The target is a helix-turn-helix conjugative transposon-like domain-containing protein from Paenibacillus, and the sequence used here may represent just one domain of it.

Target sequence: METFITLVKEAKQNNRHAMQLIINRFKPKLDSSLTQTSSQEREDLKQEVSLRIIEAIYRYDLNSTPGFWEFYESVQSKVNKEK

The site is mostly helical. Its hydrophobic residues, including Phe4, Phe26, Leu34, Leu45, Ile53 and Phe68, are accompanied by charged ones such as Lys29, Asp44, Glu48 and Arg52.

The starting design is a 94-residue minibinder with three helices: MSSEEIVKFVKLMSKYRKKEAKEAMKAEDEDSLIIVLLGYMEFINILEIYYEEAIEEDDKELRKFLKKEIKEAVKILDEVLAVILKVRKKKRKN

The predicted pose of the binder on its target:
Amino acid sequence: METFITLVKEAKQNNRHAMQLIINRFKPKLDSSLTQTSSQEREDLKQEVSLRIIEAIYRYDLNSTPGFWEFYESVQSKVNKEK
Amino acid sequence: MSSEEIVKFVKLMSKYRKKEAKEAMKAEDEDSLIIVLLGYMEFINILEIYYEEAIEEDDKELRKFLKKEIKEAVKILDEVLAVILKVRKKKRKN
């Protein structure tokens, strides 16, 4: 199973498939959060939020607290290797 | 990682991410909220991996702990998303 942080790193390196995988993870959550919103407004908001997610991936480093992300990634690699 | 190491890691990460989520939601800053949303997606992904492993190992106490943590993380993720959508709706009115 590929980790989310690995997908983010690949997407930052212009891997369009990795970016699409990330966005696809958010779409079900957006749909479930917008059940009481009109169909047209729902699609507009989904598109707007998706664009913001893409922008955030390029602008910001999810490793703003490097100790946590580095430890986290180390733990993930060890678990995958043992499996 | 041992079950004890997993619990310690999850508790630490949960505390950190809750603080970030509360600050971002209070500020209603879209950029911060989106980053928090990404972080919670990663956190939930990790929790689900550990949960599947706890099932395979038949570790009932770890399963119970992780199920509770996943439910809480999803709840906070939904709250963060709701604020993002609130901010977007306000911008559309302007």

All structures and binding effects described here are computed, and none has been measured in a laboratory. Each candidate is made from, and compared with, the best design so far, called the parent. Mutations always refer to the binder.

## Candidate 1: E30I

Problem: Glu30, on binder helix 2, lies against target Arg52 and forms a salt bridge with it. What does E30I do?

Solution: Predicted binding is reduced, and no reliable pose emerges. Isoleucine cannot pair with arginine's charge, which probably accounts for the loss. The starting design remains the parent.

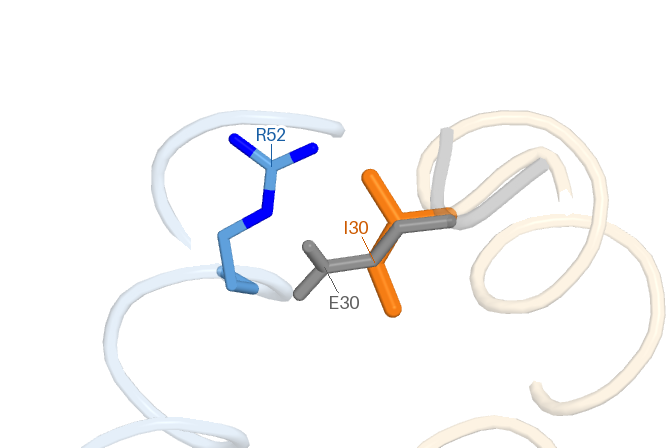
E30I is shown beside target Arg52, with the old side chain in gray, the new one in orange and the target residue in blue. Dashes in these pictures mark polar contacts in a single prediction; only those that persist from model to model count as bonds in the text.

## Candidate 2: L38V+E52V

Problem: On binder helix 2, Leu38 rests against target Phe4 and Phe26, while Glu52 only grazes target Met1. How does L38V+E52V fare?

Solution: It underperforms in silico, with an uncertain placement. Valine may be too short to reach the aromatic rings, though the two mutations cannot be judged separately.

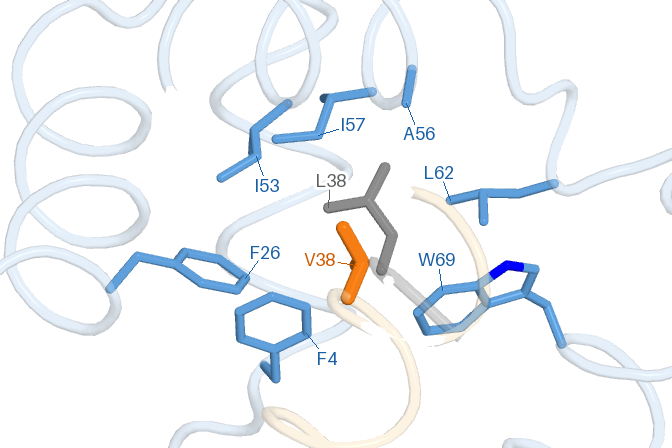
L38V is shown among target residues including Phe4, Phe26, Ile53 and Ala56.

## Candidate 3: E30L

Problem: E30L puts leucine in place of the binder glutamate that pairs with target Arg52. What follows?

Solution: The modelled interaction gets weaker, and the new contacts cannot be assigned. Leucine and isoleucine differ in branching yet share this outcome, which points to the missing charge.

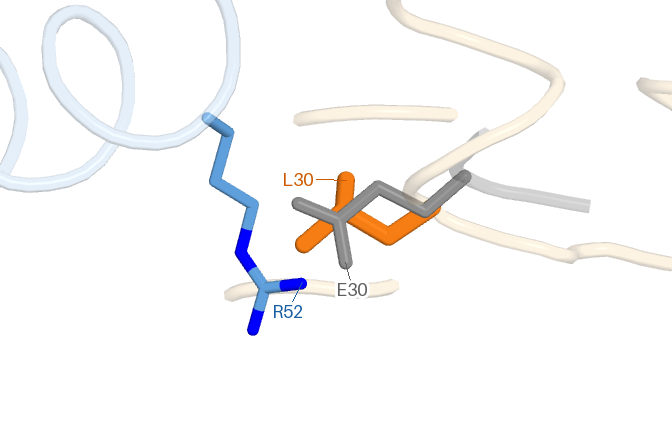
E30L is shown with target Arg52.

## Candidate 4: L85A

Problem: Leu85, on binder helix 3, contacts target Leu34 and Leu45. What is the effect of L85A?

Solution: The candidate is predicted to bind more weakly. Its pose is unresolved, but alanine's single methyl group would plausibly leave a gap in this cluster of leucines.

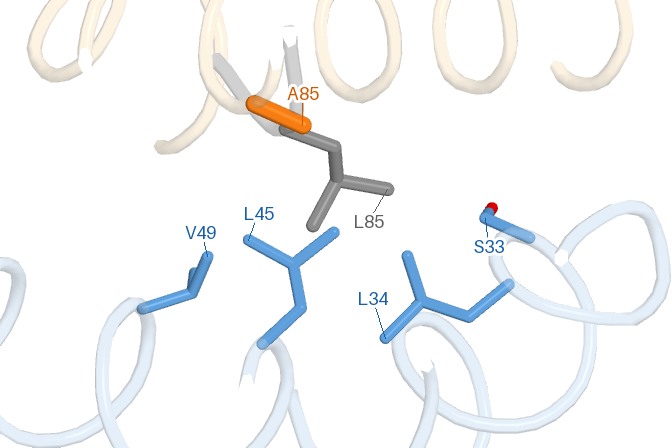
L85A is shown with target Ser33, Leu34, Leu45 and Val49.

## Candidate 5: E30I+I34P

Problem: Binder Glu30 pairs with target Arg52, and binder Ile34, one turn along, touches target Arg52, Ile53 and Ala56. What happens with E30I+I34P?

Solution: Predicted binding is reduced, with no dependable model of the complex. E30I is already unfavorable alone, and proline, lacking a backbone amide hydrogen, may also disturb helix 2.

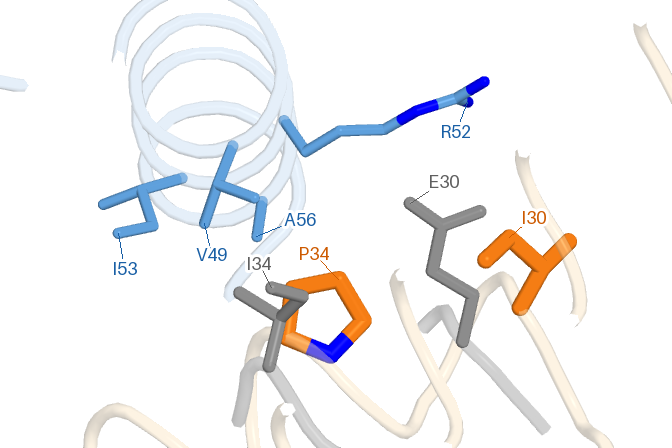
E30I+I34P is shown with target Val49, Arg52, Ile53 and Ala56.

## Candidate 6: F43I+R88M

Problem: Binder Phe43, on helix 2, has no consistent target contact. Binder Arg88, on helix 3, forms a salt bridge with target Glu48 but sits near the like-charged target Arg52. How does F43I+R88M compare?

Solution: Predicted binding is about unchanged, so the parent stays. Methionine removes both an attraction and a repulsion, which might cancel, although the pose is too uncertain to confirm this.

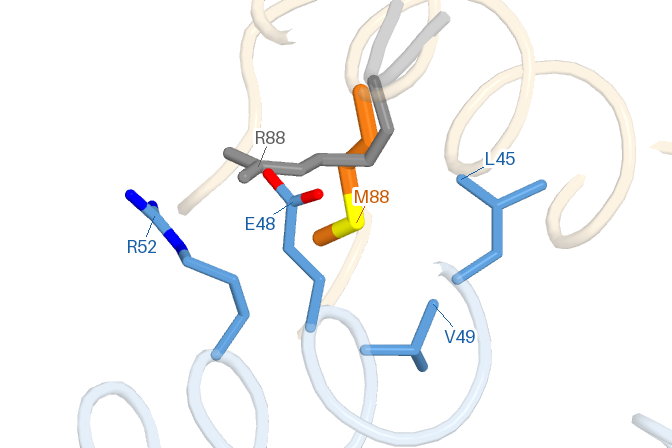
R88M is shown with target Leu45, Glu48, Val49 and Arg52.

## Candidate 7: M41A

Problem: Met41, on binder helix 2, nestles against target Phe4, Arg25 and Phe26. What does M41A do?

Solution: This is expected to be a weaker binder, and it finds no clear placement. Methionine's long, flexible chain can mold itself to aromatic rings, and alanine probably gives up that packing.

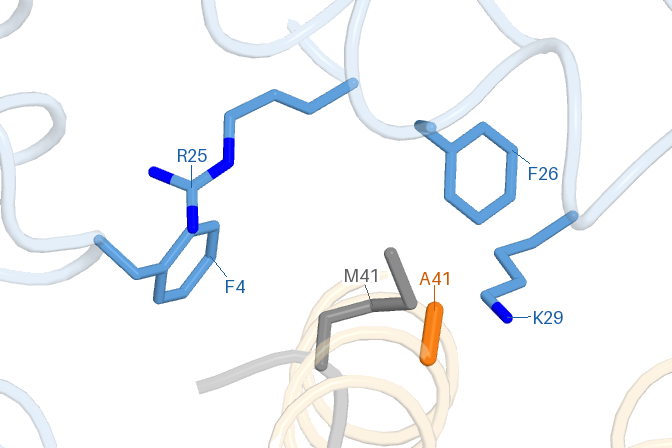
M41A is shown with target Phe4, Arg25, Phe26 and Lys29.

## Candidate 8: E30I+E42I

Problem: Binder Glu30 pairs with target Arg52. Binder Glu42, also on helix 2, touches target Phe4, Ile5 and Tyr72 and hydrogen-bonds to the backbone of the first two. What comes of E30I+E42I?

Solution: It roughly matches the parent in silico and is not kept. The binder shifts, with Ile30 against target Arg52 and Ile42 against target Phe4, Ile5 and Tyr60. Binder Leu12 and Tyr16 reach target Pro66, and binder Arg17 hydrogen-bonds to target Tyr60. Since E30I alone is unfavorable, E42I appears to compensate, perhaps through these contacts.

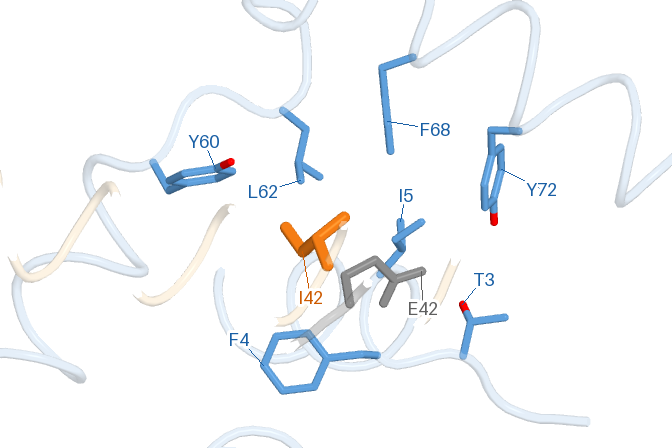
E42I is shown among target residues including Phe4, Ile5, Tyr60 and Tyr72.

## Candidate 9: E30L+E56K

Problem: On binder helix 2, Glu30 bridges to target Arg52, while Glu56 makes no lasting target contact. How does E30L+E56K fare?

Solution: It underperforms in silico and lacks a trustworthy pose. As with E30L alone, the lost salt bridge is the likely cause.

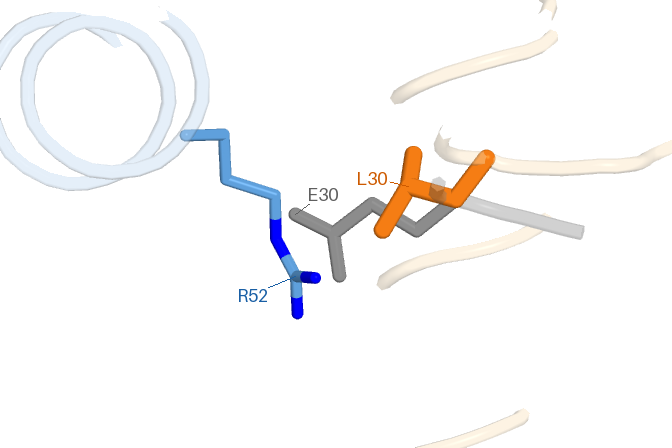
E30L is shown next to target Arg52.

## Candidate 10: I34L

Problem: Binder Ile34 sits against target Arg52, Ile53 and Ala56. What happens when I34L changes its branching at the same size?

Solution: Predicted binding is greatly improved, and this becomes the parent. Leu34 keeps contact with target Arg52 and Ile53. Binder Leu37 now reaches target Ile53, binder Leu38 meets target Ala56, and binder Phe9 meets target Phe68. Leucine branches farther from the backbone and favors helices, which may let helix 2 settle more snugly.

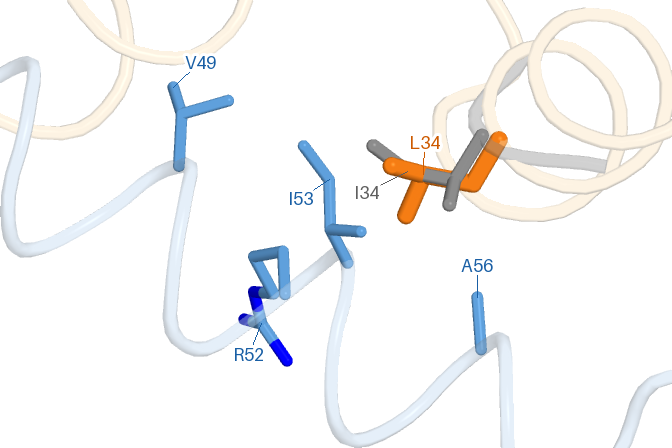
I34L is shown with target Val49, Arg52, Ile53 and Ala56.

## Candidate 11: F9H+N45R

Problem: Phe9, on binder helix 1, now contacts target Phe68 and Phe71. Asn45, on binder helix 2, touches target Phe4 and hydrogen-bonds to its backbone. What does F9H+N45R do?

Solution: The modelled interaction gets much weaker, leaving no reliable pose. Histidine is more polar than phenylalanine, and arginine may be too long to keep the backbone bond. Either or both could be responsible.

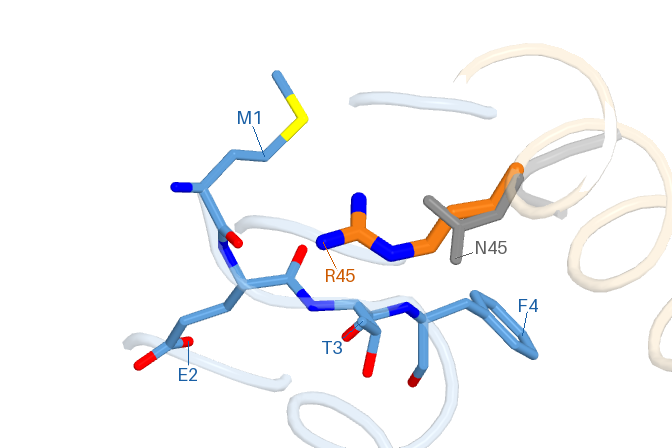
N45R is laid onto the parent's pose beside target Met1, Glu2, Thr3 and Phe4.

## Candidate 12: E48Q

Problem: Glu48, on binder helix 2, has no persistent contact with the target. What follows when E48Q removes its charge?

Solution: The candidate is predicted to bind far more weakly, and its placement is uncertain. The contacts do not explain this result.

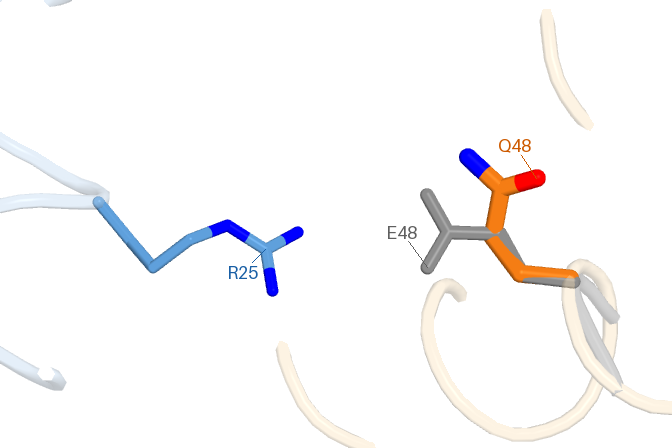
E48Q is laid onto the parent's pose near target Arg25.

## Candidate 13: K8R+L77V

Problem: Lys8, on binder helix 1, has no regular target partner, while Leu77, on binder helix 3, leans on target Lys29. How does K8R+L77V compare?

Solution: Predicted binding is reduced. Arg8 likewise finds no partner, and Val77 still touches target Lys29, so the contacts offer no clear cause. Valine's shorter reach or lower helix preference may contribute.

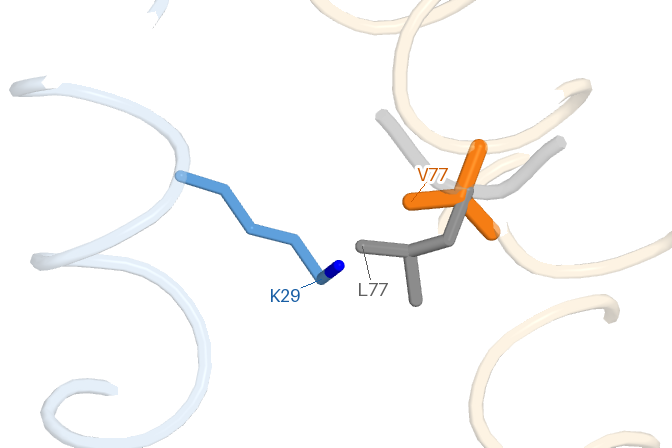
L77V is shown with target Lys29.

## Candidate 14: M1P+K8T

Problem: Neither Met1, in the binder's N-terminal loop, nor binder Lys8 consistently touches the target. What is the effect of M1P+K8T?

Solution: It outperforms the parent in silico, and both mutations are carried forward. Pro1 rests on target Phe68, and binder Arg92 gains a salt bridge with target Glu41. Proline rings often sit well against aromatic faces, but Thr8, though still without steady contact, may share the credit.

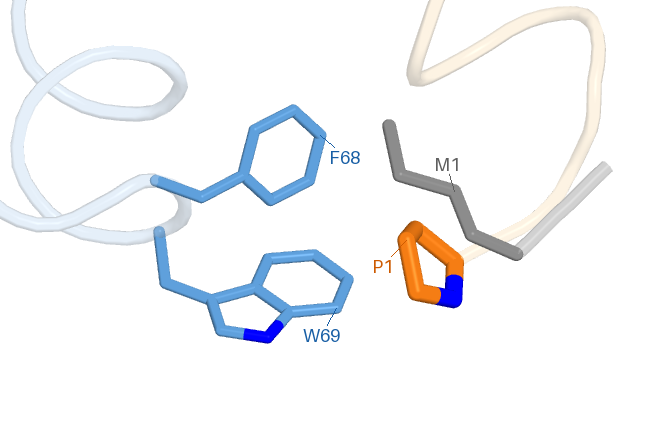
M1P is shown with target Phe68 and Trp69.

## Candidate 15: P1I+R92A

Problem: Binder Pro1 touches target Phe68. Arg92, on binder helix 3, forms salt bridges with target Glu41, Asp44 and Glu48 and lies along target Leu45. What does P1I+R92A do?

Solution: This is expected to be a much weaker binder, with no settled pose. Removing a positive charge from the acidic patch is a likely cause, although losing the proline may also matter.

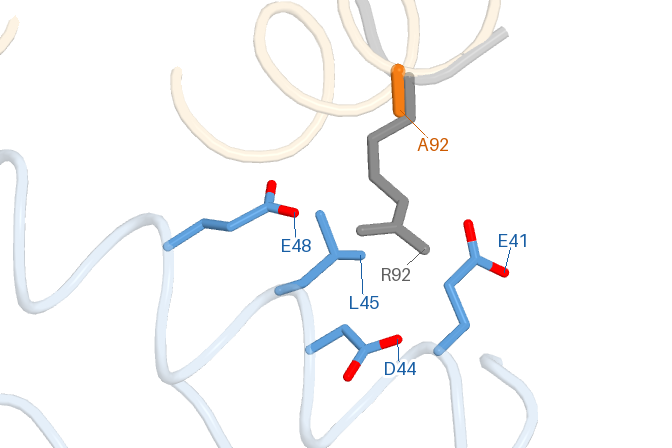
R92A is laid onto the parent's pose with target Glu41, Asp44, Leu45 and Glu48.

## Candidate 16: K26E

Problem: Lys26, on binder helix 1, makes no sustained target contact. What happens when K26E reverses its charge?

Solution: Predicted binding is essentially unchanged, and the parent stays. Glu26 does not engage the target either, which probably explains the tolerance.

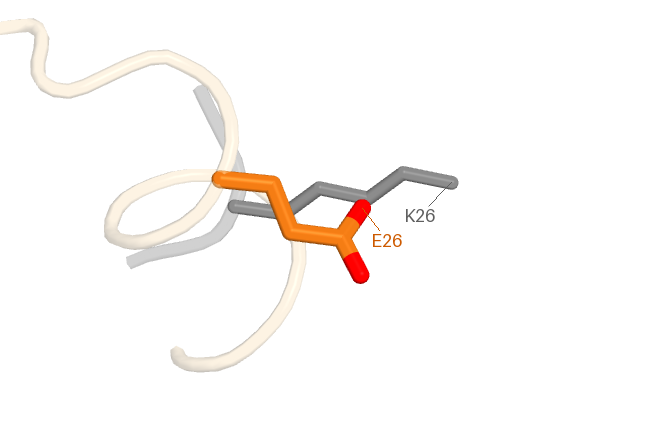
K26E is shown with no target residue close enough to draw.

## Candidate 17: F9Y+V74N

Problem: Binder Phe9 contacts target Phe68 and Phe71, while Val74, on binder helix 3, just brushes target Lys29. How does F9Y+V74N fare?

Solution: It is predicted to bind more tightly and becomes the parent. Tyr9 stays against target Phe71 and hydrogen-bonds to the backbone of target Pro66, while Asn74 hydrogen-bonds to target Lys29. These bonds seem to outweigh packing lost between binder Leu38 and target Phe4, and between binder Leu85 and target Leu30. Neither mutation can be credited alone.

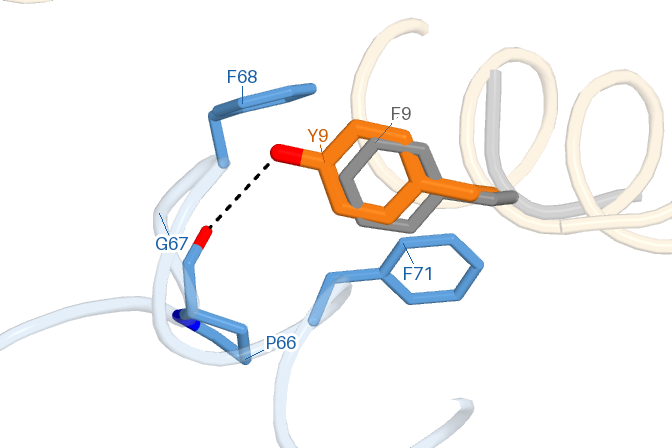
F9Y is shown with target Pro66, Gly67, Phe68 and Phe71, with the old binder laid onto the new pose.

## Candidate 18: Y16R+L37I

Problem: Tyr16, on binder helix 1, has no stable target contact in this parent, while Leu37, on binder helix 2, touches target Phe26 and Ile53. What comes of Y16R+L37I?

Solution: The modelled interaction stays about as strong, and the pair is not kept. Arg16 skims target Ser64, Thr65 and Pro66, and Ile37 retains both partners. Packing gains and losses elsewhere may balance out.

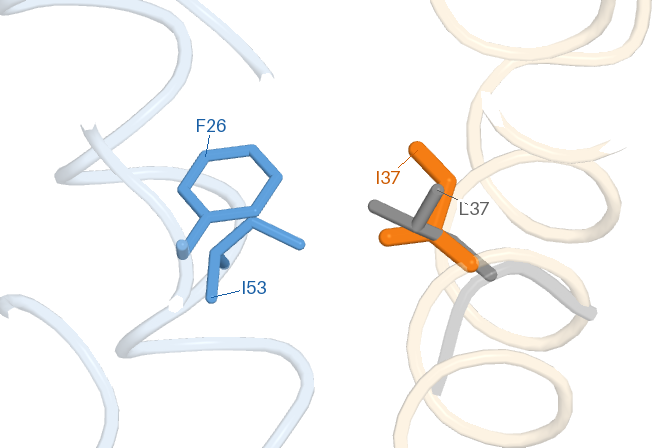
L37I is shown with target Phe26 and Ile53.

## Candidate 19: M13I+D78E

Problem: Met13, on binder helix 1, lightly touches target Thr65 and Pro66. Asp78, on binder helix 3, forms a salt bridge with target Lys29. What does M13I+D78E do?

Solution: Predicted binding is about unchanged, so the parent stays. Ile13 sits more firmly on target Thr65 and Pro66, and binder Tyr9 reaches target Gly67, but Glu78 only grazes target Lys29. Added packing may offset the lost salt bridge.

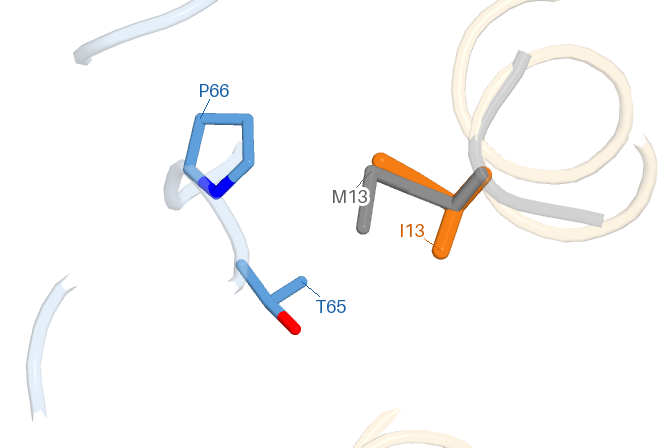
M13I is shown with target Thr65 and Pro66.

## The final design

Candidate 17 is the best overall. It carries M1P+K8T+F9Y+I34L+V74N, has a confidently modelled interface and is predicted to bind far more tightly than the starting design.

Final sequence: PSSEEIVTYVKLMSKYRKKEAKEAMKAEDEDSLLIVLLGYMEFINILEIYYEEAIEEDDKELRKFLKKEIKEANKILDEVLAVILKVRKKKRKN

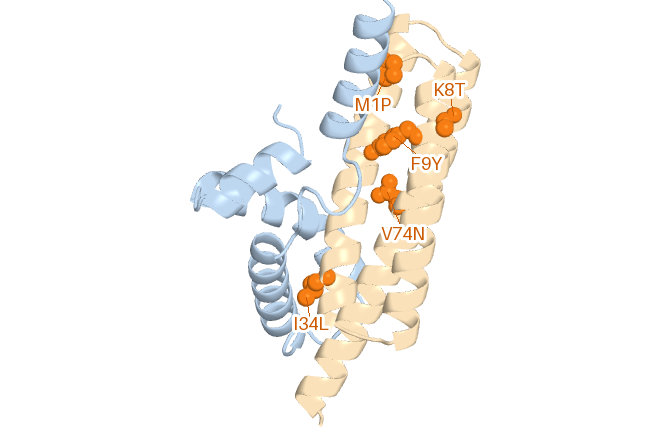
The final complex is shown with the target in pale blue, the binder in pale orange and the side chains that differ from the start as orange spheres.

## What this target wants from a binder

The predictions favor a hydrophobic face on binder helix 2, where Leu34, Leu37, Leu38 and Met41 together cover target Phe4, Phe26, Ile53 and Ala56. Shape matters here, with leucine strongly preferred to isoleucine at binder position 34. Binder Leu85 extends the packing to target Leu34.

Around this core they favor complementary charges: binder Glu30 at target Arg52, binder Asp78 at target Lys29, and binder Arg92 at target Asp44 and Glu48. They also favor the binder's hydrogen-bonding Tyr9 and Asn74, and its Pro1 with Thr8, each supported only as a pair.

The predictions argue against shrinking the binder's hydrophobic contact residues, putting proline inside helix 2, or making position 30 hydrophobic without a compensating change. They also favor keeping binder Glu48, a reminder that a residue with no steady target contact is not always free to change.